# Side-chain replacements in an antibody Fv against a MoaF-like domain-containing protein

The target, a MoaF-like domain-containing protein from Gammaproteobacteria: MRSIFLFALALSGALSGCQNLPAHAGSSLADTDVFPATGHIYRVDFGSGNAFDIDFTSDHSMTFTKLQPPSRGQVETIRFDHRRIREGLYLVRWQEADRTTVVHLEDFARERVYTHITRPDGSFFSGESTLTRVH

The starting Fv: VH: QVQLVESGGNVVQPGRSLRLSCTASGFTFSKSPMHWVRQAPDKGLEWVAIITTAGDLQFYADSVKGRFTISRDNSKDTLYLQMNSLRAEDTAVYYCAKYTPLSITDYYMDVWGQGTTVTVSS VL: DIQMTQSPSTLSASVGDRVTITCRASQSVYDELAWYQQKPGKAPKLLIYKASNLQSGVPSRFSGSGSGTEFTLTISGLQPDDFATYYCQQNDLPWTFGQGTKVEIK

Here is the predicted structure of the unmutated complex.
């Protein structure tokens, strides 16, 4: 029990240290970390009827909806992370319940997303689509 | 058939404001991001701003950030540039430009207007 | 910001000459580079997209090459219509142009 207690204190100390980082120190109005898609619905359109609406419900949660047959109306909610690469350009990543791994490079200035998907069987997809706000 | 026509260029004093317009025809304006690009007399080209298709996001060159506002009215097929706190270095021909989305020249400005001239002098 | 540097700034040439214009980027732009032609009093005209692809309607005497940080526009057999100013452009936010190369009659 003493070893477990000491381990728990070390973890608490590390978490407390992270909580004291100054947010927005030195930030300007032009240099914000706000993810542009949060609170909005975006349409991702690969062409040839392959399209989705993505509801970015928070900075870390989204629900997509398929817009074309045969899967029209199919929804999935996932958790994602994002990182600003430059103004208007975000690296967005998630893993789906079946262990499919998705990387998006979301370019809000050009209204494009570059997609890389690796499925559990090792198949690999790369694609480019439009990214437009619809709501 | 695709055409962009700028208007509203004028001679103004420093510190004044001016609004440029760009009227579009021959394409679906609401599906095209739009740029402004300027060229000072006997100088090169300088990108100024871009606006997204719905007009919800705008991005600016550092030289105009905080003074210029790009906007659009998709019901009128018209792009705008509001220029405030004008300076002598803003003297230029202003072009609106676009690329053709989802084409092989996507991201490349393949359509330009004829330009409208802004002169800032006292 | 990615700086684009063209050389030469001015080039004198005769009809029929082969001319070469160089554009250098301050960091890699991969193949995301355009070339434009501009005549006095006119808007720029897209010549080359994605470093080496000819825009529709551009004569085959124009060609582009390069990737990364160094790019070249070549005009093989210069014509009277080709006396103009040429600009390279890297194709990402903030979009930046080279300072231009004026091709003049010798």
């Amino acid at each position: 029990m003493r070893s477990i207690f000491l381990f728990a204190l070390a973890l608490s100390g590390a978490l407390s240290g992270c909580q004291n980082l100054p947010a927005h120190a030195g930030s300007s109005l032009a240099d914000t970390d706000v993810f542009p898609a949060t609170g909005h619905i975006y349409r991702v359109d690969f062409g040839s009827g392959n399209a989705f609406d993505i509801d970015f419900t928070s900075d870390h949660s989204m629900t997509f909806t398929k817009l074309q047959p045969p899967s029209r109306g199919q929804v999935e909610t996932i958790r994602f992370d994002h990182r600003r690469i430059r103004e208007g350009l975000y690296l967005v990543r998630w893993q789906e319940a079946d262990r499919t791994t998705v990387v998006h490079l979301e370019d809000f200035a050009r209204e494009r997303v570059y997609t890389h998907i690796t499925r559990p069987d090792g198949s690999f997809f790369s694609g480019e689509s439009t990214l437009t706000r619809v709501h | 058939q695709v055409q962009l026509v700028e208007s509203g260029g004028n001679v103004v004093q420093p510190g004044r404001s001016l609004r440029l317009s760009c009227t579009a025809s021959g394409f679906t304006f609401s599906k095209s991001p739009m740029h402004w690009v300027r060229q000072a007399p006997d100088k090169g080209l300088e990108w100024v701003a871009i606006i997204t298709t719905a007009g919800d996001l705008q991005f600016y060159a550092d030289s105009v950030k905080g003074r210029f506002t790009i906007s659009r009215d998709n019901s009128k097929d018209t792009l705008y540039l509001q220029m405030n706190s004008l300076r002598a270095e803003d003297t230029a021909v202003y072009y609106c430009a676009k690329y053709t989305p989802l084409s092989i020249t996507d991201y490349y400005m393949d359509v330009w207007g004829q330009g409208t001239t802004v002169t800032v002098s006292s | 910001d990615i700086q684009m540097t063209q050389s030469p700034s001015t080039l004198s040439a005769s009809v029929g000459d082969r001319v070469t214009i160089t554009c250098r980027a301050s960091q890699s732009v991969y193949d995301e580079l355009a070339w434009y032609q501009q005549k006095p009093g006119k808007a720029p005209k897209l010549l080359i997209y994605k470093a080496s692809n000819l825009q529709s309607g551009v004569p085959s005497r124009f060609s582009g090459s390069g990737s990364g940080t160094e790019f070249t526009l070549t005009i093989s057999g210069l014509q009277p219509d080709d006396f103009a100013t040429y600009y390279c452009q890297q194709n990402d936010l903030p979009w930046t142009f080279g300072q231009g190369t004026k091709v003049e009659i010798k």

The site is made mostly of strands and loops. Target Arg86, Arg110, Arg112 and Arg133 supply positive charge, Glu87, Glu111 and Glu128 supply negative charge, and Gly88, Phe108 and Ala109 form a less polar patch. Heavy-chain CDR-H2 lies against that patch and reaches Glu111 and Arg133. CDR-H3 covers Arg112, while light-chain CDR-L3 faces Arg86 and Arg110.

All structures and changes in binding here come from computation, and none has been measured. Numbering runs sequentially along each chain, without an antibody numbering scheme. Each round is built on and compared with the reference, meaning the best design so far.

## Round 1: heavy-chain A54E, light-chain L93E

Heavy-chain Ala54 only grazes target Arg133, while light-chain Leu93 rests against Arg86 and Glu87. With glutamate at both positions, computed binding drops sharply.

The variant has no reliable pose from which to read contacts. An acid at light-chain 93 may be repelled by Glu87 despite the neighboring arginine, but either replacement could be responsible.

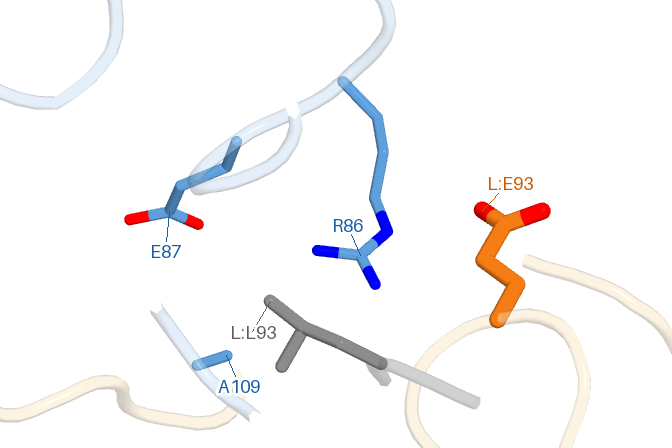
Light-chain L93E near target Arg86, Glu87 and Ala109, with the old side chain gray, the new one orange and target residues blue, as in all the close-ups. Each close-up shows one of several predicted models, with close polar atoms joined by dashes; the discussion ignores those that don't recur across predictions.

## Round 2: heavy-chain D106E, light-chain N91Y

Heavy-chain Asp106 forms a salt bridge with target Arg112, close to the like-charged Glu128. Light-chain Asn91 has a backbone hydrogen bond with Arg110. The variant comes out far behind in the prediction.

Its placement is too uncertain to interpret. Glutamate keeps the charge but carries it farther out, and tyrosine needs much more room than asparagine, so either might upset the fit around these arginines.

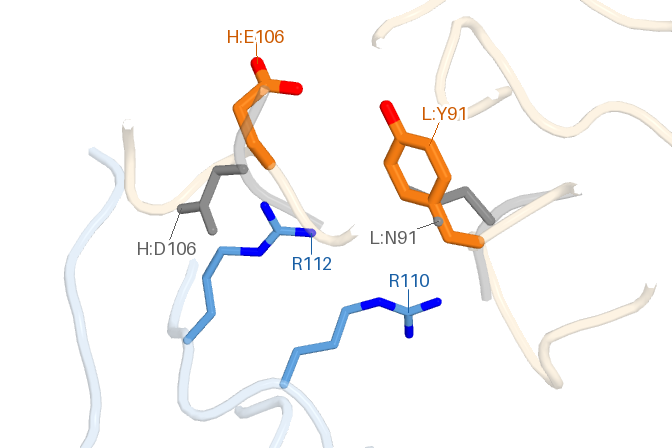
Heavy-chain D106E and light-chain N91Y with target Arg110 and Arg112.

## Round 3: heavy-chain F59N/Y107R

Heavy-chain Phe59 spreads across target Glu87, Gly88, Phe108 and Ala109. Heavy-chain Tyr107 lies against Arg110 and Arg112 and hydrogen-bonds to Arg112 and Tyr114. Replacing both rings sends computed binding far down.

No dependable complex emerges. Plausibly, asparagine is too small and polar to cover the patch, and the new arginine brings positive charge to an already positive spot.

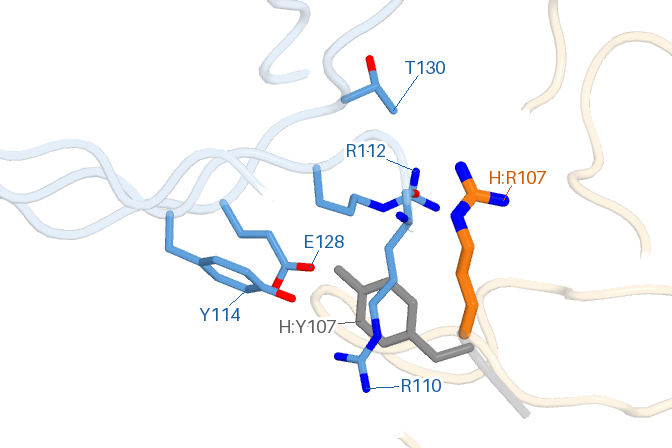
Heavy-chain Y107R near target Arg110, Arg112 and Tyr114.

## Round 4: heavy-chain I50M, light-chain L93M

Heavy-chain Ile50 makes only marginal contact with target Ala109, and light-chain Leu93 sits on Arg86 and Glu87. The double methionine variant comes out ahead in the prediction and becomes the reference.

Met50 now packs against Ala109, and Met93 keeps leucine's partners. The pose shifts, bringing heavy-chain Leu102 onto Arg112 and breaking the hydrogen bond from heavy-chain Tyr99 to the Arg110 backbone. Flexible, unbranched side chains may let the surfaces settle together, though neither replacement is tested alone.

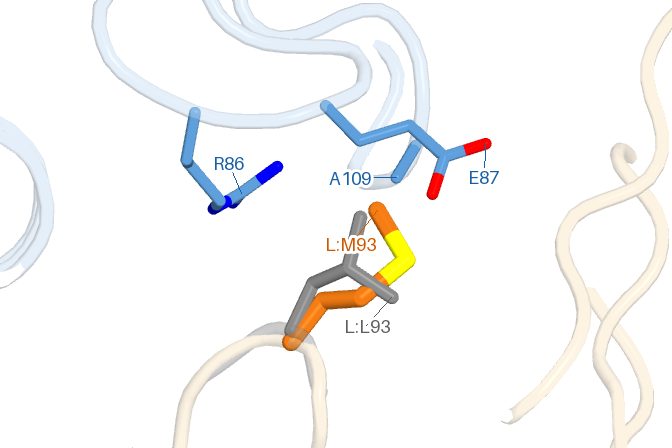
Light-chain L93M beside target Arg86, Glu87 and Ala109.

## Round 5: heavy-chain L102D, light-chain S28T

Heavy-chain Leu102 leans on target Arg112 and Thr130, whereas light-chain Ser28 has no lasting contact. Computed binding goes down with this pair.

Neither new residue holds on to the target. In the shifted pose, heavy-chain Asp56 pairs with Arg133 and light-chain Glu32 with Arg110, but the bridge from heavy-chain Asp106 to Arg112 disappears, along with some packing. The lost leucine surface is a likely cost, which the added salt bridges apparently do not repay.

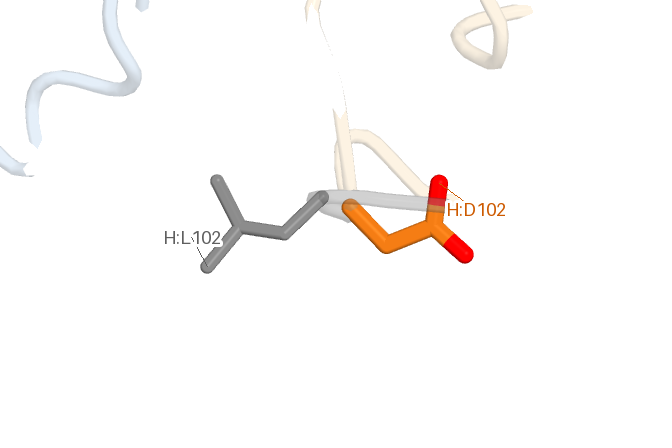
The heavy-chain L102D replacement in close-up.

## Round 6: heavy-chain T53R/L102Y, light-chain K50T

Heavy-chain Thr53 holds target Glu111 through packing and through backbone and side-chain hydrogen bonds. Heavy-chain Leu102 touches Arg112 and Thr130, and light-chain Lys50 brushes Phe5. In the prediction, this variant falls behind the reference.

The pose moves, and Arg53 trades the side-chain hydrogen bond for a salt bridge to Glu111. Tyr102 keeps the same partners, and Thr50 is out of steady contact. The contacts do not clearly explain the decline, although a short threonine may be cheaper to hold in place than a flexible arginine.

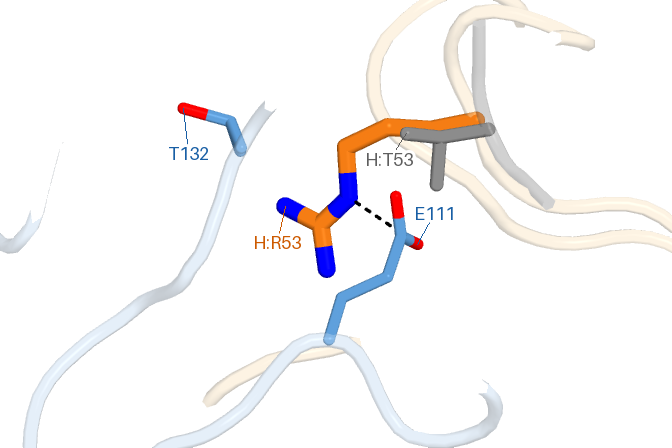
Heavy-chain T53R with target Glu111 and Thr132.

## Round 7: heavy-chain F59L/S103R

Heavy-chain Phe59 covers the patch around target Gly88 and Phe108, and heavy-chain Ser103 just reaches Arg2. Computed binding falls a long way.

The complex cannot be modelled with confidence. Leucine stays hydrophobic but lacks the flat ring, which could matter on this patch. The new arginine might also be repelled by target Arg2.

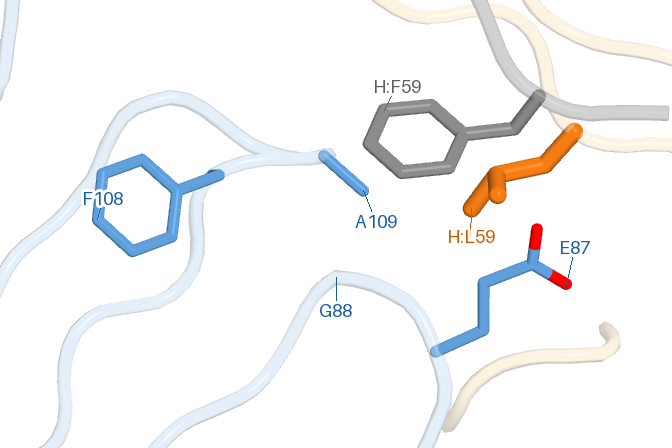
Heavy-chain F59L against target Glu87, Gly88, Phe108 and Ala109.

## Round 8: heavy-chain L57R/Y99W

Heavy-chain Leu57 nestles against target Pro36 and Phe108, while heavy-chain Tyr99 lightly touches Ala109 and Arg110. The prediction puts the variant well behind.

Arg57 keeps Pro36 but loses Phe108, and Trp99 packs on Arg110. The binder shifts and gains polar contacts through heavy-chain Asp56 and Thr105, while giving up packing by Met50 and Leu102 and the Asp106 bridge to Arg112. A charged group probably suits the Phe108 surface poorly, and the larger tryptophan may contribute to the displacement.

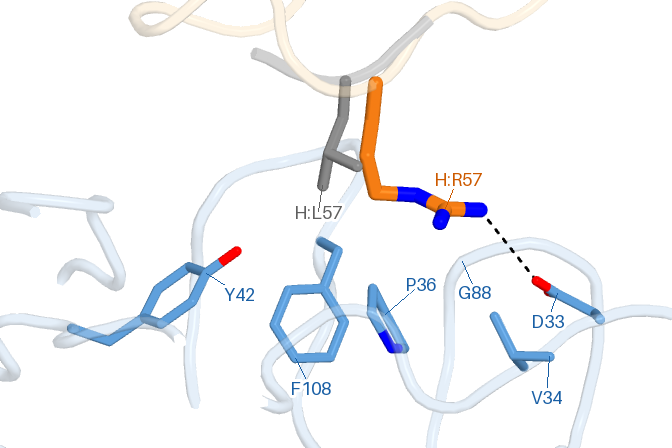
Heavy-chain L57R near target Pro36, Tyr42 and Phe108.

## Round 9: heavy-chain P101K/T105P, light-chain M93L

Heavy-chain Pro101 skims target Arg112, heavy-chain Thr105 has no stable partner, and light-chain Met93 contacts Arg86 and Glu87. Computed binding goes up, and all three replacements carry into the new reference.

Lys101 packs against Thr130, and Pro105 against Arg112, Glu128 and Ser129. The restored Leu93 touches Glu87 and Ala109 and has a backbone hydrogen bond with Arg86. As the pose adjusts, heavy-chain Ile104 reaches Phe46, and Ala54 and Asp56 engage Arg133, while Met50, Leu102 and Tyr107 lose some packing. Moving the proline may reshape CDR-H3 to fit the target's strands, but the credit belongs to the set.

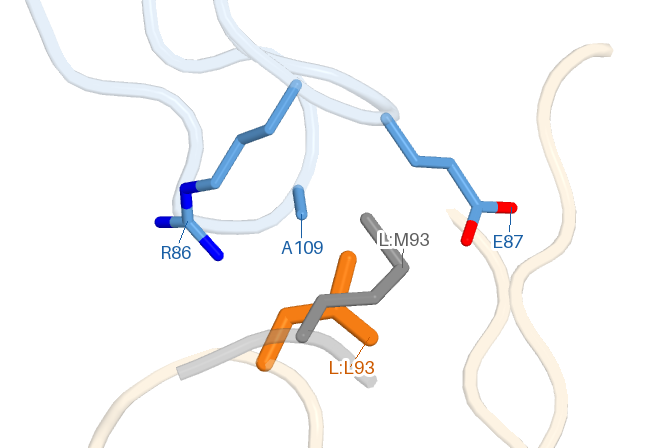
Light-chain M93L with target Arg86, Glu87 and Ala109.

## Round 10: heavy-chain F59W, light-chain D92E/L93Y

Heavy-chain Phe59 and light-chain Leu93 both touch target Glu87 and Ala109. Light-chain Asp92 bridges Arg86 and Arg110, with the acidic Asp107 nearby. This combination ends up far behind in the prediction.

There is no trustworthy pose. All three side chains grow within one small region, so crowding is a reasonable guess.

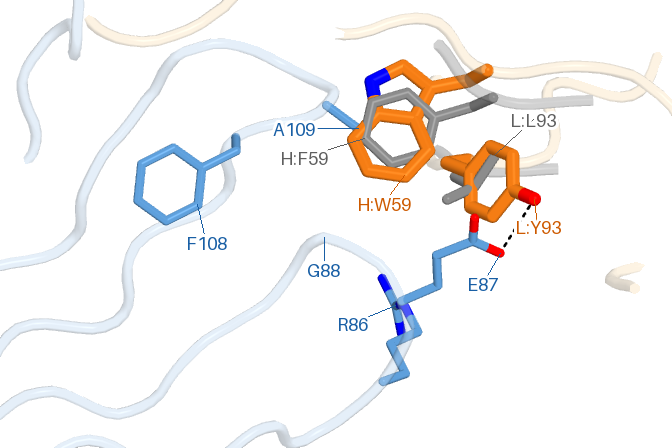
Heavy-chain F59W and light-chain L93Y around target Arg86, Glu87, Phe108 and Ala109.

## Round 11: heavy-chain M50I/P105L, light-chain N91D

Heavy-chain Met50 now only grazes target Ala109. Heavy-chain Pro105 sits on Arg112, Glu128 and Ser129, and light-chain Asn91 has its backbone bond with Arg110. The result is lower computed binding.

Ile50 and Asp91 keep their predecessors' contacts, but Leu105 finds no steady partner. With the pose shifted, light-chain Trp95 gains Arg110, while heavy-chain Ile104 leaves Phe46 and Asp106 loses its bridge to Arg112. These losses flank position 105, suggesting that proline holds the loop in shape.

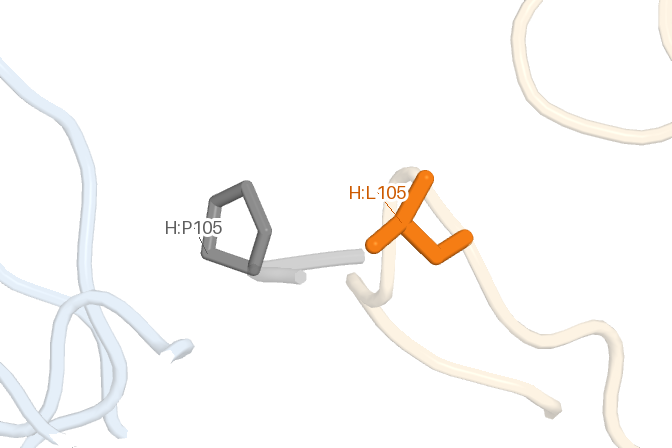
The heavy-chain P105L replacement in close-up.

## Round 12: heavy-chain D56N/L57P

Heavy-chain Asp56 packs against target Arg133 and forms a salt bridge with it, and heavy-chain Leu57 contacts Pro36 and Phe108. The variant trails the reference in the prediction.

Asn56 barely reaches Arg133, and Pro57 only brushes Tyr42 and Phe108. Heavy-chain Pro105 gains a backbone hydrogen bond with Arg112, while Lys101 leaves Thr130. Removing the charge and shortening its hydrophobic neighbor probably loosens CDR-H2.

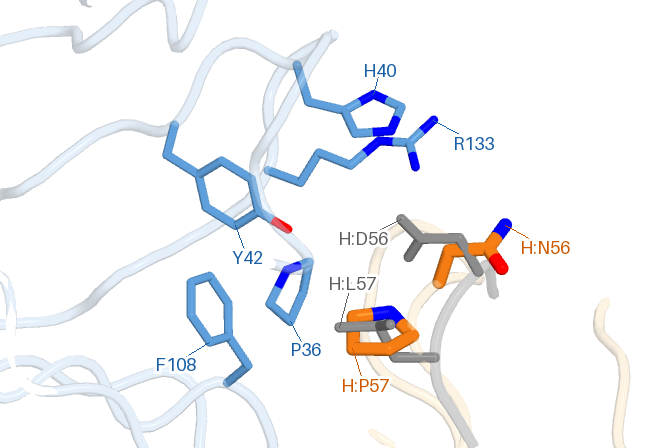
Heavy-chain D56N/L57P with target Pro36, Tyr42, Phe108 and Arg133.

## Round 13: heavy-chain M50I/Q58M

Heavy-chain Met50 is at the edge of contact with target Ala109, and heavy-chain Gln58 has no persistent target contact. Computed binding rises, making this the reference.

Neither position gains a contact, so the cause is unclear. Light-chain Trp95 settles onto Arg110, as it does in round 11, which also includes M50I. That hints at an indirect effect of isoleucine, without establishing which replacement helps.

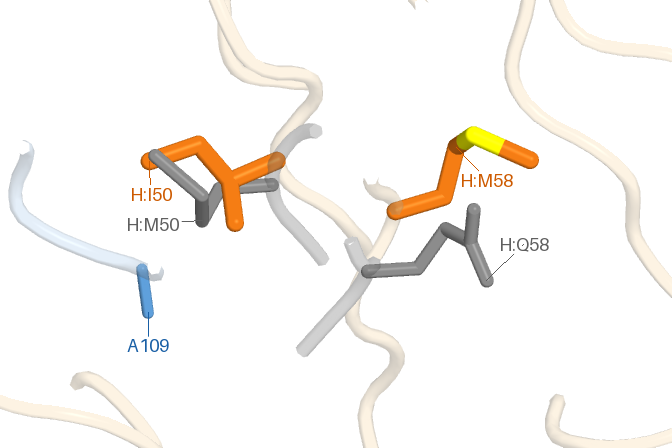
Heavy-chain M50I/Q58M with target Ala109.

## Round 14: heavy-chain L57M/F59M

Heavy-chain Leu57 and Phe59 share target Phe108, with Leu57 also on Pro36 and Phe59 on Glu87, Gly88 and Ala109. The prediction leaves the variant far behind.

Met57 retains both partners, while Met59 loses Gly88 and Phe108. The missing ring is therefore the likelier cause, since a thin chain covers less of the patch.

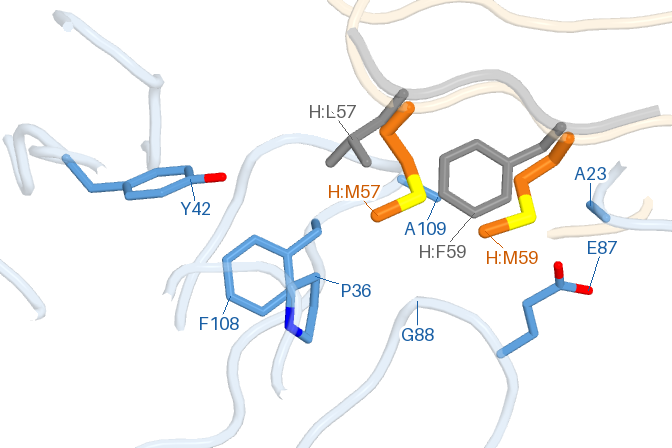
Heavy-chain L57M/F59M near target Pro36, Glu87, Gly88, Phe108 and Ala109.

## Round 15: heavy-chain P33S/D56F, light-chain L93E

Heavy-chain Pro33 rests on target Glu111, and heavy-chain Asp56 pairs with Arg133. Light-chain Leu93 touches Ala109 and has its backbone bond with Arg86. Computed binding goes down steeply.

Ser33 scarcely meets Glu111, and Phe56 packs on Arg133 without a salt bridge. Glu93 lies against Arg86 but loses the hydrogen bond and Ala109. The pose shifts too, pulling heavy-chain Pro105 off Arg112 and Glu128, although Ile104 and Tyr107 pick up those residues. Weakening several separate contacts probably adds up.

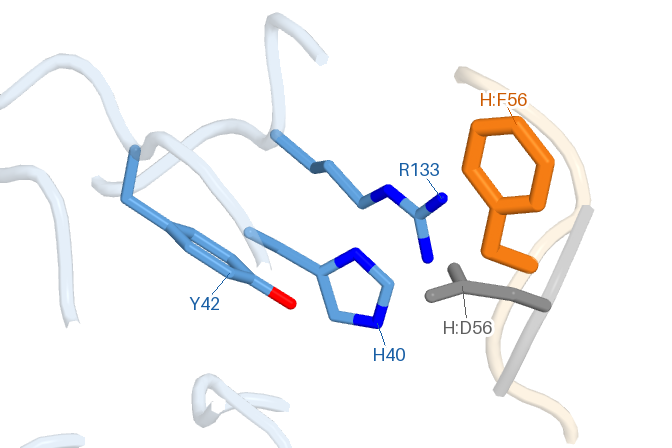
Heavy-chain D56F with target His40, Tyr42 and Arg133.

## What this target wants from a binder

The best design is the one from round 13: VH: QVQLVESGGNVVQPGRSLRLSCTASGFTFSKSPMHWVRQAPDKGLEWVAIITTAGDLMFYADSVKGRFTISRDNSKDTLYLQMNSLRAEDTAVYYCAKYTKLSIPDYYMDVWGQGTTVTVSS VL: DIQMTQSPSTLSASVGDRVTITCRASQSVYDELAWYQQKPGKAPKLLIYKASNLQSGVPSRFSGSGSGTEFTLTISGLQPDDFATYYCQQNDLPWTFGQGTKVEIK

It has a confidently modelled interface and comes out far ahead of the start in the prediction. Its net replacements are heavy-chain Q58M/P101K/T105P, since heavy-chain 50 and light-chain 93 have returned to their original residues.

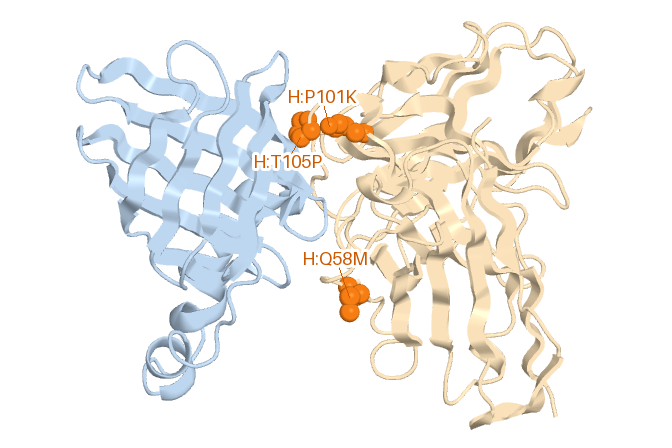
The final complex, with the target pale blue, the binder pale orange and side chains that differ from the start as orange spheres.

The predictions favor hydrophobic cover around target Phe108 and Ala109, supplied by heavy-chain Leu57 and Phe59 and light-chain Leu93. Every variant lacking Phe59 falls far behind, although each carries another replacement too. In CDR-H3, they favor Lys101 with Pro105, an arrangement that fits the loop against target Arg112 and Glu128 to Thr130 and puts Ile104 on Phe46.

They also favor keeping acids opposite the arginines: heavy-chain Asp56 for Arg133, heavy-chain Asp106 for Arg112, and light-chain Asp92 for Arg86 and Arg110, supported by light-chain Glu32. Target Glu111 is served by compact residues, heavy-chain Pro33, Thr52 and the hydrogen-bonding Thr53.

With the caveat that no replacement is tested alone, the predictions argue against glutamate or tyrosine at light-chain 93, arginine at heavy-chain 57, and removing the charge at heavy-chain 56. They also disfavor gaining new salt bridges at the expense of existing packing and the Asp106 bridge to Arg112.